A tyrosine sits beside a run of leucines, isoleucines and acidic residues on a helical face of FliS, the flagellar secretion chaperone of a Gammaproteobacteria bacterium. This face is the target of a nanobody (VHH). All structures and outcomes here come from prediction, not measurement.

Target sequence: MNMTAATVAIDEYRSSGVLGDVERSDAHGLVNLLFKGAIDHMLAANGYIERKQKQEKAVRITKAIAILDGLRSSLNIVDGGEIAQNLDDLYDYMQRRLVVANADDDASIINEVMGLLREIQEAWNTMPYEARI

Starting nanobody: QVQLQESGGGLVQAGGSLRLSCAVSGSILSIKTIGWYRQAPGKQREFVASIDVLLSTKYRDSVKGRFTISRDNAKNTVYLQMNSLKPEDTAVYYCNAEPLSPGEGEPGEDYWGQGTQVTVSS

Predicted complex (target, then binder):
Amino acid sequence: MNMTAATVAIDEYRSSGVLGDVERSDAHGLVNLLFKGAIDHMLAANGYIERKQKQEKAVRITKAIAILDGLRSSLNIVDGGEIAQNLDDLYDYMQRRLVVANADDDASIINEVMGLLREIQEAWNTMPYEARI
Amino acid sequence: QVQLQESGGGLVQAGGSLRLSCAVSGSILSIKTIGWYRQAPGKQREFVASIDVLLSTKYRDSVKGRFTISRDNAKNTVYLQMNSLKPEDTAVYYCNAEPLSPGEGEPGEDYWGQGTQVTVSS
Repeated sequence: MNMTAATVAIDEYRSSGVLGDVERSDAHGLVNLLFKGAIDHMLAANGYIERKQKQEKAVRITKAIAILDGLRSSLNIVDGGEIAQNLDDLYDYMQRRLVVANADDDASIINEVMGLLREIQEAWNTMPYEARI
Repeated sequence: QVQLQESGGGLVQAGGSLRLSCAVSGSILSIKTIGWYRQAPGKQREFVASIDVLLSTKYRDSVKGRFTISRDNAKNTVYLQMNSLKPEDTAVYYCNAEPLSPGEGEPGEDYWGQGTQVTVSS
């Protein structure tokens, strides 16, 4: 059984009831849904920090970390070279920062991670379509 | 909070090479853009090269093809490989870091190193 981590993360994302049309579509669209899902969870976590709802915050941070794991598993490290390795380093860094943000209830760290993920999302969406594969 | 330590400057003959290093006192992955500026005596500080967190590079036109910027995430270090050096490359070279800051990161909050002297003799 060969499920990619992106497929597993998408199944988890779909079980939350967010989207229904992604599994047969292109990889570009799949990755965009992962970006959006992770950002949405981090925004929700910031709201829960503000309202002092620690359990709800932790659930959202955990889901964001799982989505980042899916993004890491989708990378072609062997053939992707320096760029794929750099992205894996960035996703790993983001996960480690989110663990700290969860422990410390620190929204500024969540904002740091969202900012980095938005930079990646912007680069992903400005690539020519045929280069994205 | 971020500290930058340059090294690798020195005296070199025209046509020679040097490699500058900028070590970051934290995670280089928290920095949106890091790079090099230089300042010759009596001149304004000028951009030389930069690399962003996604490995996109930019170069001043006068150094394209001669200088290469790169980074090593494991060592938290950025390098500037300077080849085919010319006397007009003589300057103090400064490392500069623009932090990643969604919702903050004022333009005046870049971090600067103390600089390293590069002197290219004819």

Numbering is sequential along each chain, not by an antibody scheme. That tyrosine, target Y93, initially meets binder S27 and L29 in CDR1. In CDR2, binder V53, L54 and L55 cover target residues including I83, N86, L90 and I120, while binder L100 in CDR3 lies against target L116. Every mutation is made in the parent, the best nanobody so far.

## Variant 1

Q: With S to L at position 30, is the predicted binding stronger or weaker?

A: Much weaker. Binder S30 only grazes target Y93 and E112, and with leucine no reliable pose emerges. The spot may lack room for a larger side chain. The parent stays.

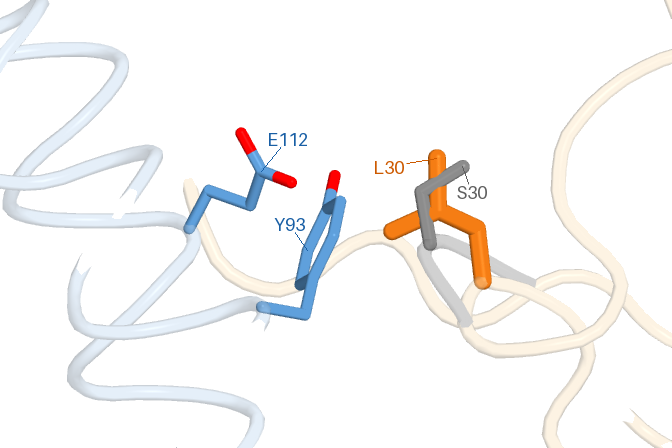
S to L at position 30 near target Y93 and E112, with the old side chain gray, the new one orange and target residues blue. These views use one predicted model apiece and draw its polar contacts as dashes; a bond that most other predictions lack is treated as absent in the text.

## Variant 2

Q: Do S to T at position 30 and L to P at position 100 push predicted affinity up or down?

A: Far down. Binder L100 rests against target G115, L116 and E119, but the variant cannot be placed with confidence. Proline may distort CDR3, or threonine may crowd position 30. Neither is kept.

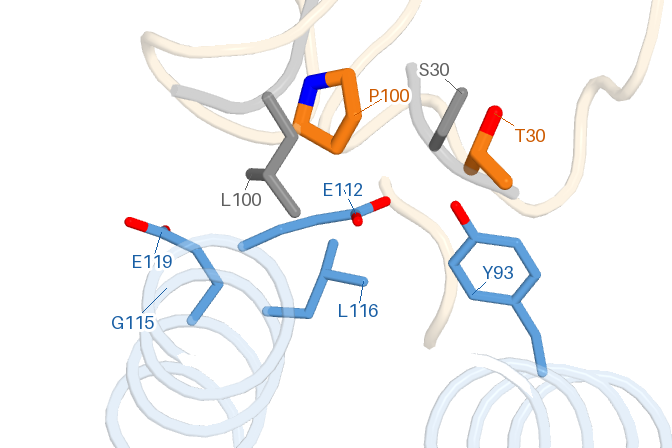
S to T at position 30 and L to P at position 100, with target Y93, E112, L116 and E119.

## Variant 3

Q: Could I to F at position 31 and L to Y at position 100 boost binding?

A: No, predicted binding falls sharply. Binder I31 has no lasting target contact, whereas L100 lies in the interface. The variant has no dependable pose, perhaps because one or both rings are too bulky, and is dropped.

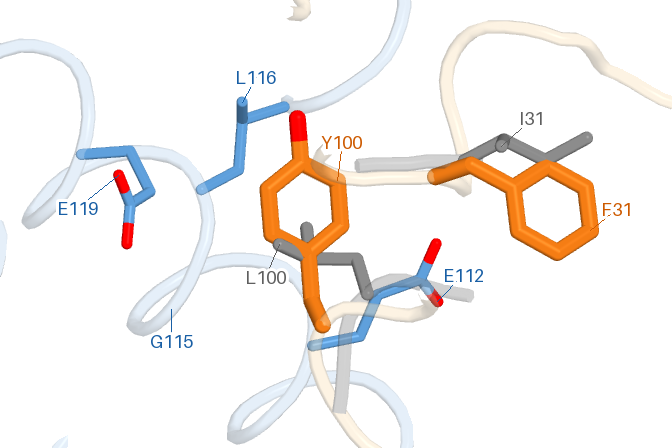
I to F at position 31 and L to Y at position 100, with target E112, G115, L116 and E119.

## Variant 4

Q: Will S to N at position 27 and L to F at position 29 let the binder engage more strongly?

A: Yes, more strongly, as modelled. Binder N27 still meets target Y93, and F29 takes over leucine's contacts with target D89, L90 and Y93, although binder N73 loses its hydrogen bond to D89. The ring plausibly fills this patch better, but this variant cannot separate the mutations. Both carry forward.

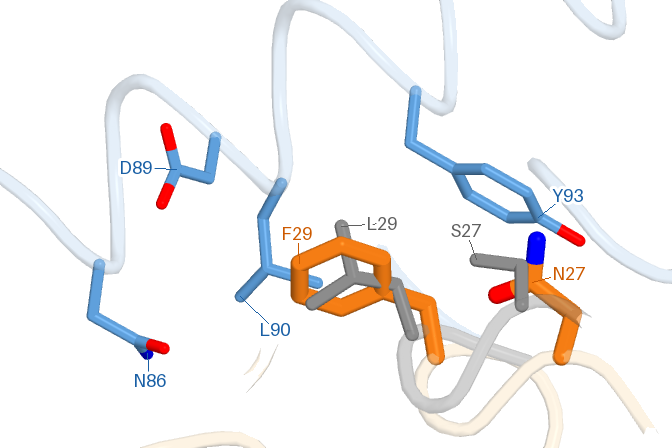
S to N at position 27 and L to F at position 29, with target D89, L90 and Y93.

## Variant 5

Q: Would you expect a stronger or weaker binder from V to Y at position 53?

A: A much weaker one is predicted. Binder V53 sits against target L90, and its backbone hydrogen-bonds to target N86. Tyrosine leaves no credible pose, suggesting that its ring does not fit here. Valine stays.

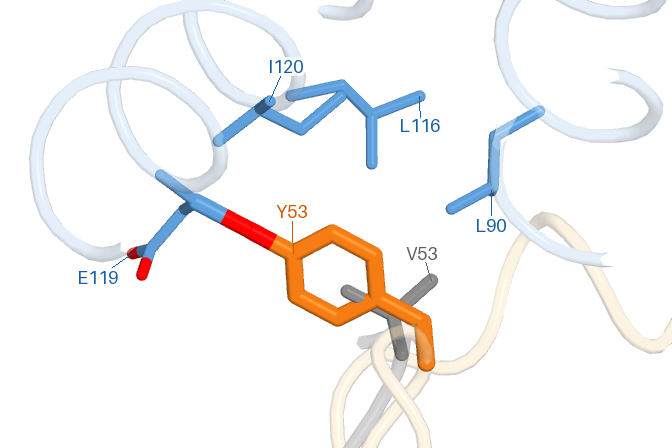
V to Y at position 53, with target L90, L116, E119 and I120.

## Variant 6

Q: Which way do N to Y at position 27 and S to L at position 30 move computed affinity?

A: Steeply down. Both binder positions border target Y93 in the parent, and the variant's placement is uncertain. Leucine at position 30 is harmful alone in variant 1, so tyrosine need not be to blame. Both are discarded.

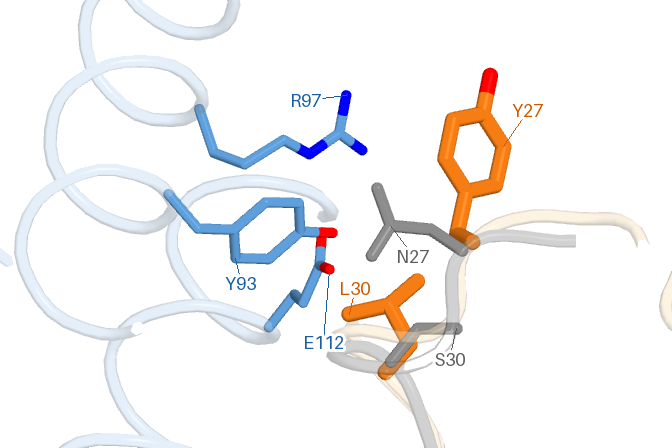
N to Y at position 27 and S to L at position 30, laid onto the parent's pose beside target Y93, R97 and E112.

## Variant 7

Q: Could L to H at position 55 improve the hold on FliS?

A: No, it is predicted to weaken greatly. Binder L55 lies against target E82, I83 and N86, and histidine yields no reliable pose. A polar ring probably covers the hydrophobic I83 less well. Leucine stays.

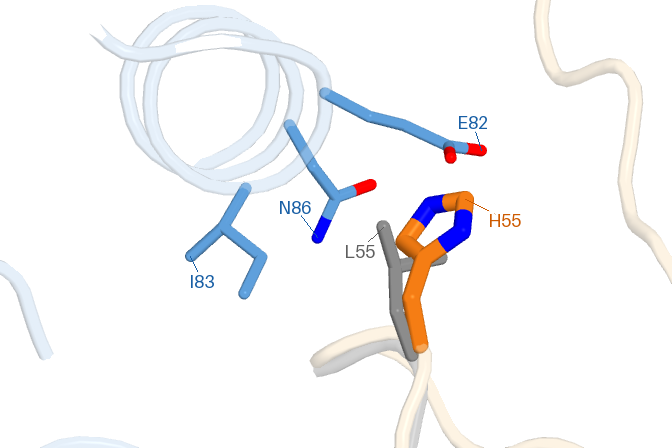
L to H at position 55, laid onto the parent's pose beside target E82, I83 and N86.

## Variant 8

Q: Will F to K at position 29 and K to N at position 32 make the binder engage more strongly?

A: No, less strongly, by prediction. In the parent, F29 covers target D89, L90 and Y93, and K32 forms a salt bridge with target E119. The variant docks differently, with K29 against target L30 and N32 brushing target L34 and I67. Losing the ring, the bridge or both may release the original pose. The parent stands.

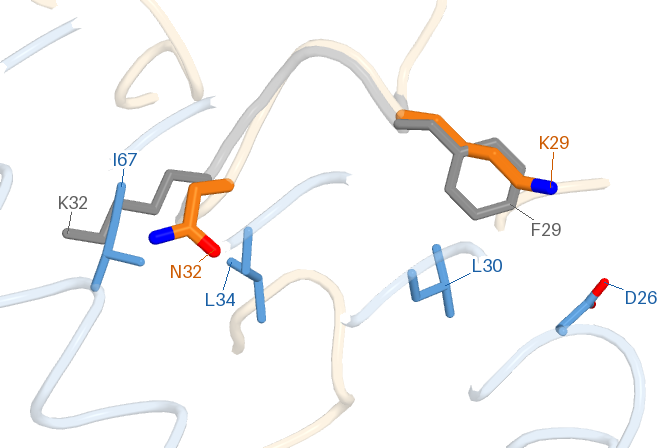
F to K at position 29 and K to N at position 32, with the parent laid onto the new pose near target D26, L30, L34 and I67.

## Variant 9

Q: Does L to N at position 100 give a stronger or weaker predicted binder?

A: A much stronger one. In this parent, L100 contacts only target L116. Asparagine keeps that contact, and also touches and hydrogen-bonds to target E112. Its small amide seems well suited to a spot where hydrophobic surface meets an acid. This variant becomes the parent.

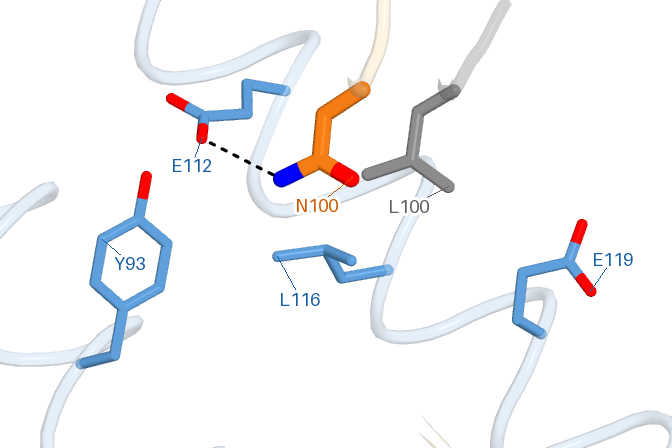
L to N at position 100, with target Y93, E112, L116 and E119.

## Variant 10

Q: Does F to L at position 29 send modelled affinity up or down?

A: Down. Leucine touches the same target residues, D89, L90 and Y93, and binder N73 regains its hydrogen bond to D89. This reversal isolates position 29 and suggests that the broader aromatic surface is worth more than that bond. F29 stays.

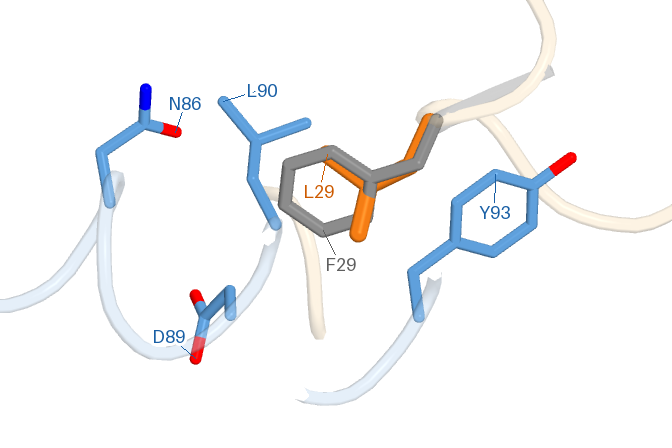
F to L at position 29, with target N86, D89, L90 and Y93.

## Variant 11

Q: Could S to V at position 30 and K to Y at position 32 boost binding?

A: No, a large loss is predicted. Binder S30 skims target Y93 and E112, and K32 pairs with target E119, but the variant finds no convincing pose. Crowding at either position or the lost charge could be responsible. Neither mutation is kept.

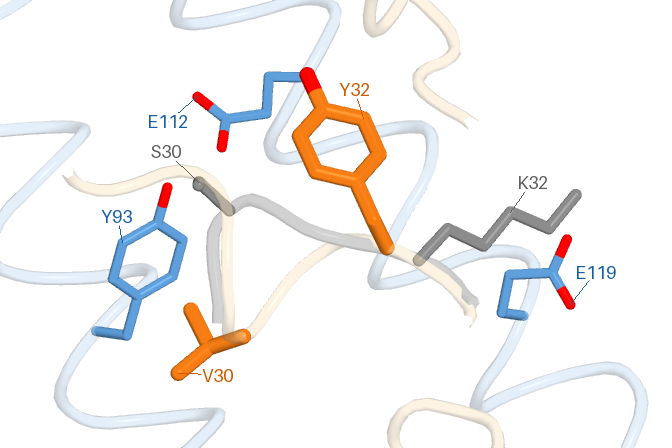
S to V at position 30 and K to Y at position 32, laid onto the parent's pose beside target Y93, E112 and E119.

## Variant 12

Q: Will N to L at position 27 and L to F at position 55 let the binder grip more tightly?

A: No, far less tightly, as computed. Binder N27 meets target Y93, L55 meets target E82, I83 and N86, and replacing both leaves the pose unresolved. With variant 7, this hints that position 55 disfavors rings, though position 27 may contribute. The parent remains.

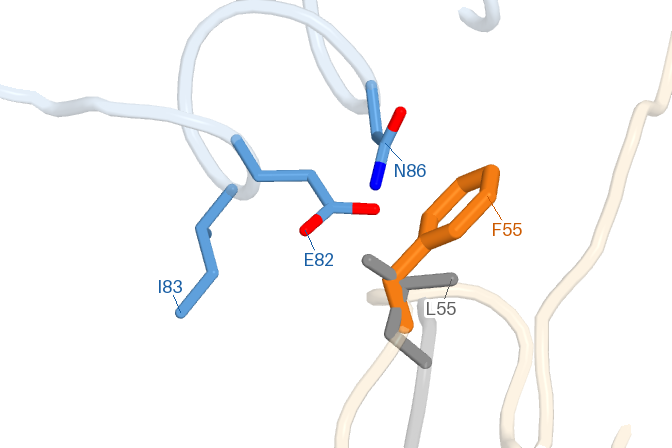
L to F at position 55, with target E82, I83 and N86.

## Variant 13

Q: With G to A at position 103, would you call the binder stronger or weaker?

A: Neither; predicted binding is comparable. This CDR3 position makes no persistent target contact with either residue, so the added methyl group probably has little to act on. Glycine is retained.

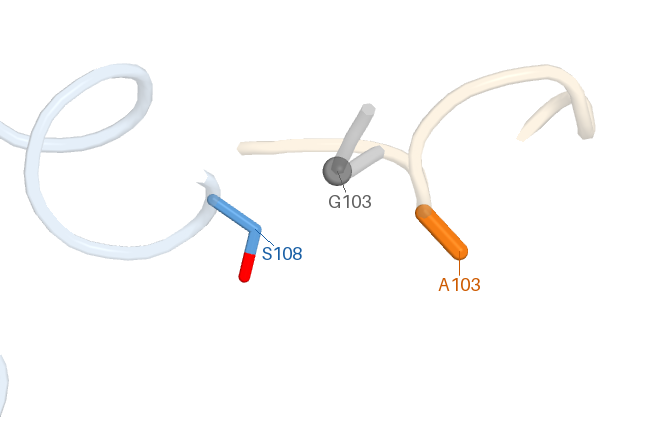
G to A at position 103, with target S108.

## Variant 14

Q: Do F to Y at position 29 and N to R at position 100 raise or lower predicted affinity?

A: They lower it greatly. Binder Y29 keeps target L90 and Y93 but loses D89, while binder N27 gains a hydrogen bond to Y93. Binder R100 still touches target L116 but trades the bond to E112 for a salt bridge with E119. Binder K32 loses its own bridge, and binder D52 ends up near the like-charged E119. The new bonds apparently cannot repay these costs, and both mutations are dropped.

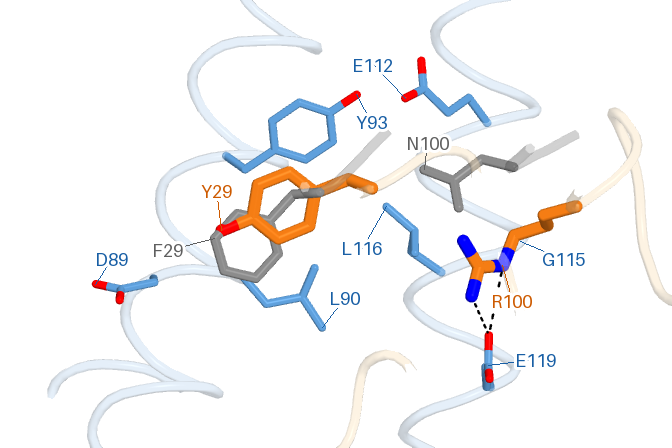
F to Y at position 29 and N to R at position 100, with target D89, Y93, E112, L116 and E119.

## Variant 15

Q: Could F to L at position 29 and E to P at position 104 strengthen binding?

A: No, they are expected to reduce it. As in variant 10, leucine keeps the same target neighbors and binder N73 regains its bond to target D89. Proline loses binder E104's faint touch on target S108 and N111. Leucine alone could explain the decline. The parent stays.

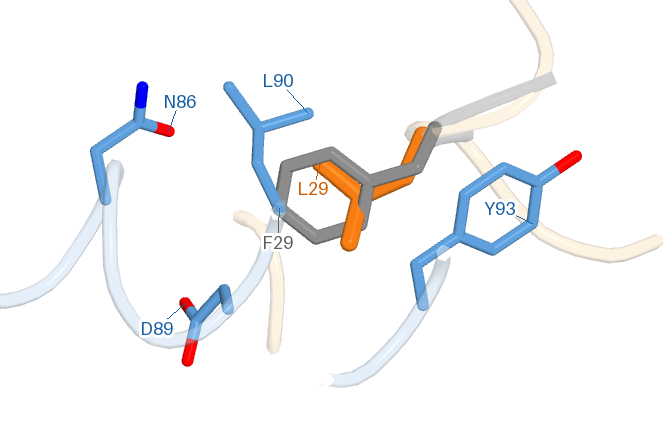
F to L at position 29, with target N86, D89, L90 and Y93.

## Variant 16

Q: Will V to T at position 53 and S to H at position 101 help the binder engage more strongly?

A: No, far less strongly, as modelled. Threonine keeps the backbone bond to target N86 but loses contact with L90, perhaps because a hydroxyl replaces a methyl group. Histidine loses serine's light contact with target N111 and E112, and binder N100's bond to E112 disappears. Either mutation could be responsible, and neither is kept.

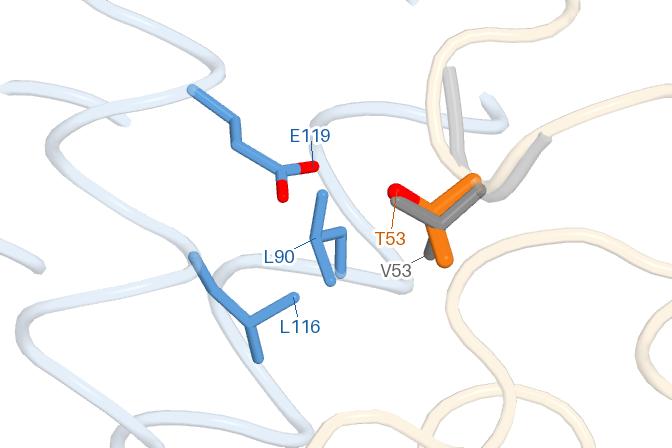
V to T at position 53, with target L90, L116 and E119.

## Variant 17

Q: With I to L at position 31 and D to Q at position 110, is predicted binding stronger or weaker?

A: Stronger. Neither binder position steadily touches the target before or after, and binder K32 loses its salt bridge to target E119, so the contacts do not explain the gain. Both mutations are kept.

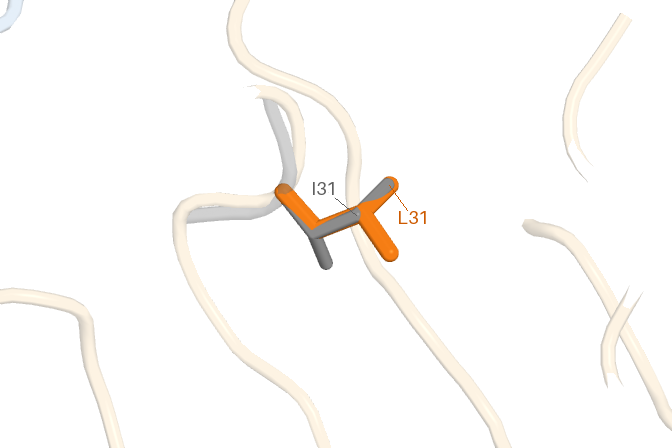
I to L at position 31, with no target residue near enough to draw.

## What FliS wants from a binder

Variant 17 is the best overall, with a confidently modelled interface and far better predicted binding than the start.

Final sequence: QVQLQESGGGLVQAGGSLRLSCAVSGNIFSLKTIGWYRQAPGKQREFVASIDVLLSTKYRDSVKGRFTISRDNAKNTVYLQMNSLKPEDTAVYYCNAEPNSPGEGEPGEQYWGQGTQVTVSS

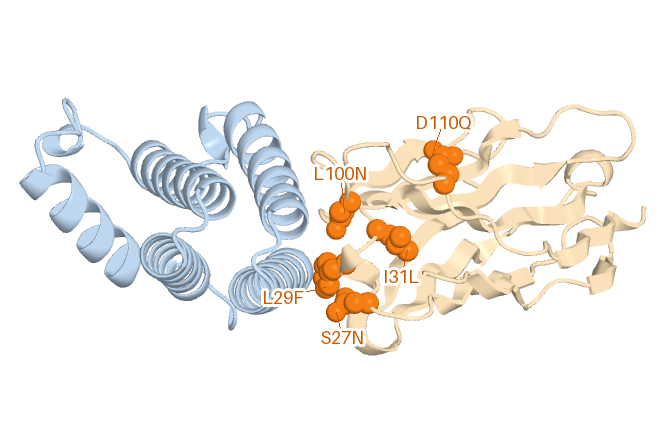
The final complex, with the target pale blue, the binder pale orange and side chains that differ from the start as orange spheres.

The predictions favor phenylalanine over leucine at binder position 29, against target D89, L90 and Y93. At position 100 they favor asparagine, whose small polar side chain bonds to target E112 while touching L116. In CDR2 they favor keeping aliphatic side chains, with V53 on target L90 and L55 on target I83. Binder L54 on target I120 and binder N73 bonded to target N86 also support the interface, but are never varied. Binder N27, which lies on target Y93, is not tested alone, nor are L31 and Q110.

The predictions also favor keeping serine at position 30, since every variant with a larger residue there fares far worse. They disfavor tyrosine at 53 and histidine at 55 and, less certainly because the mutations come in pairs, threonine at 53, phenylalanine at 55, and proline, tyrosine or arginine at 100. Neither the hydrogen bond to target D89 nor the salt bridge to target E119 appears essential, as the best design lacks both.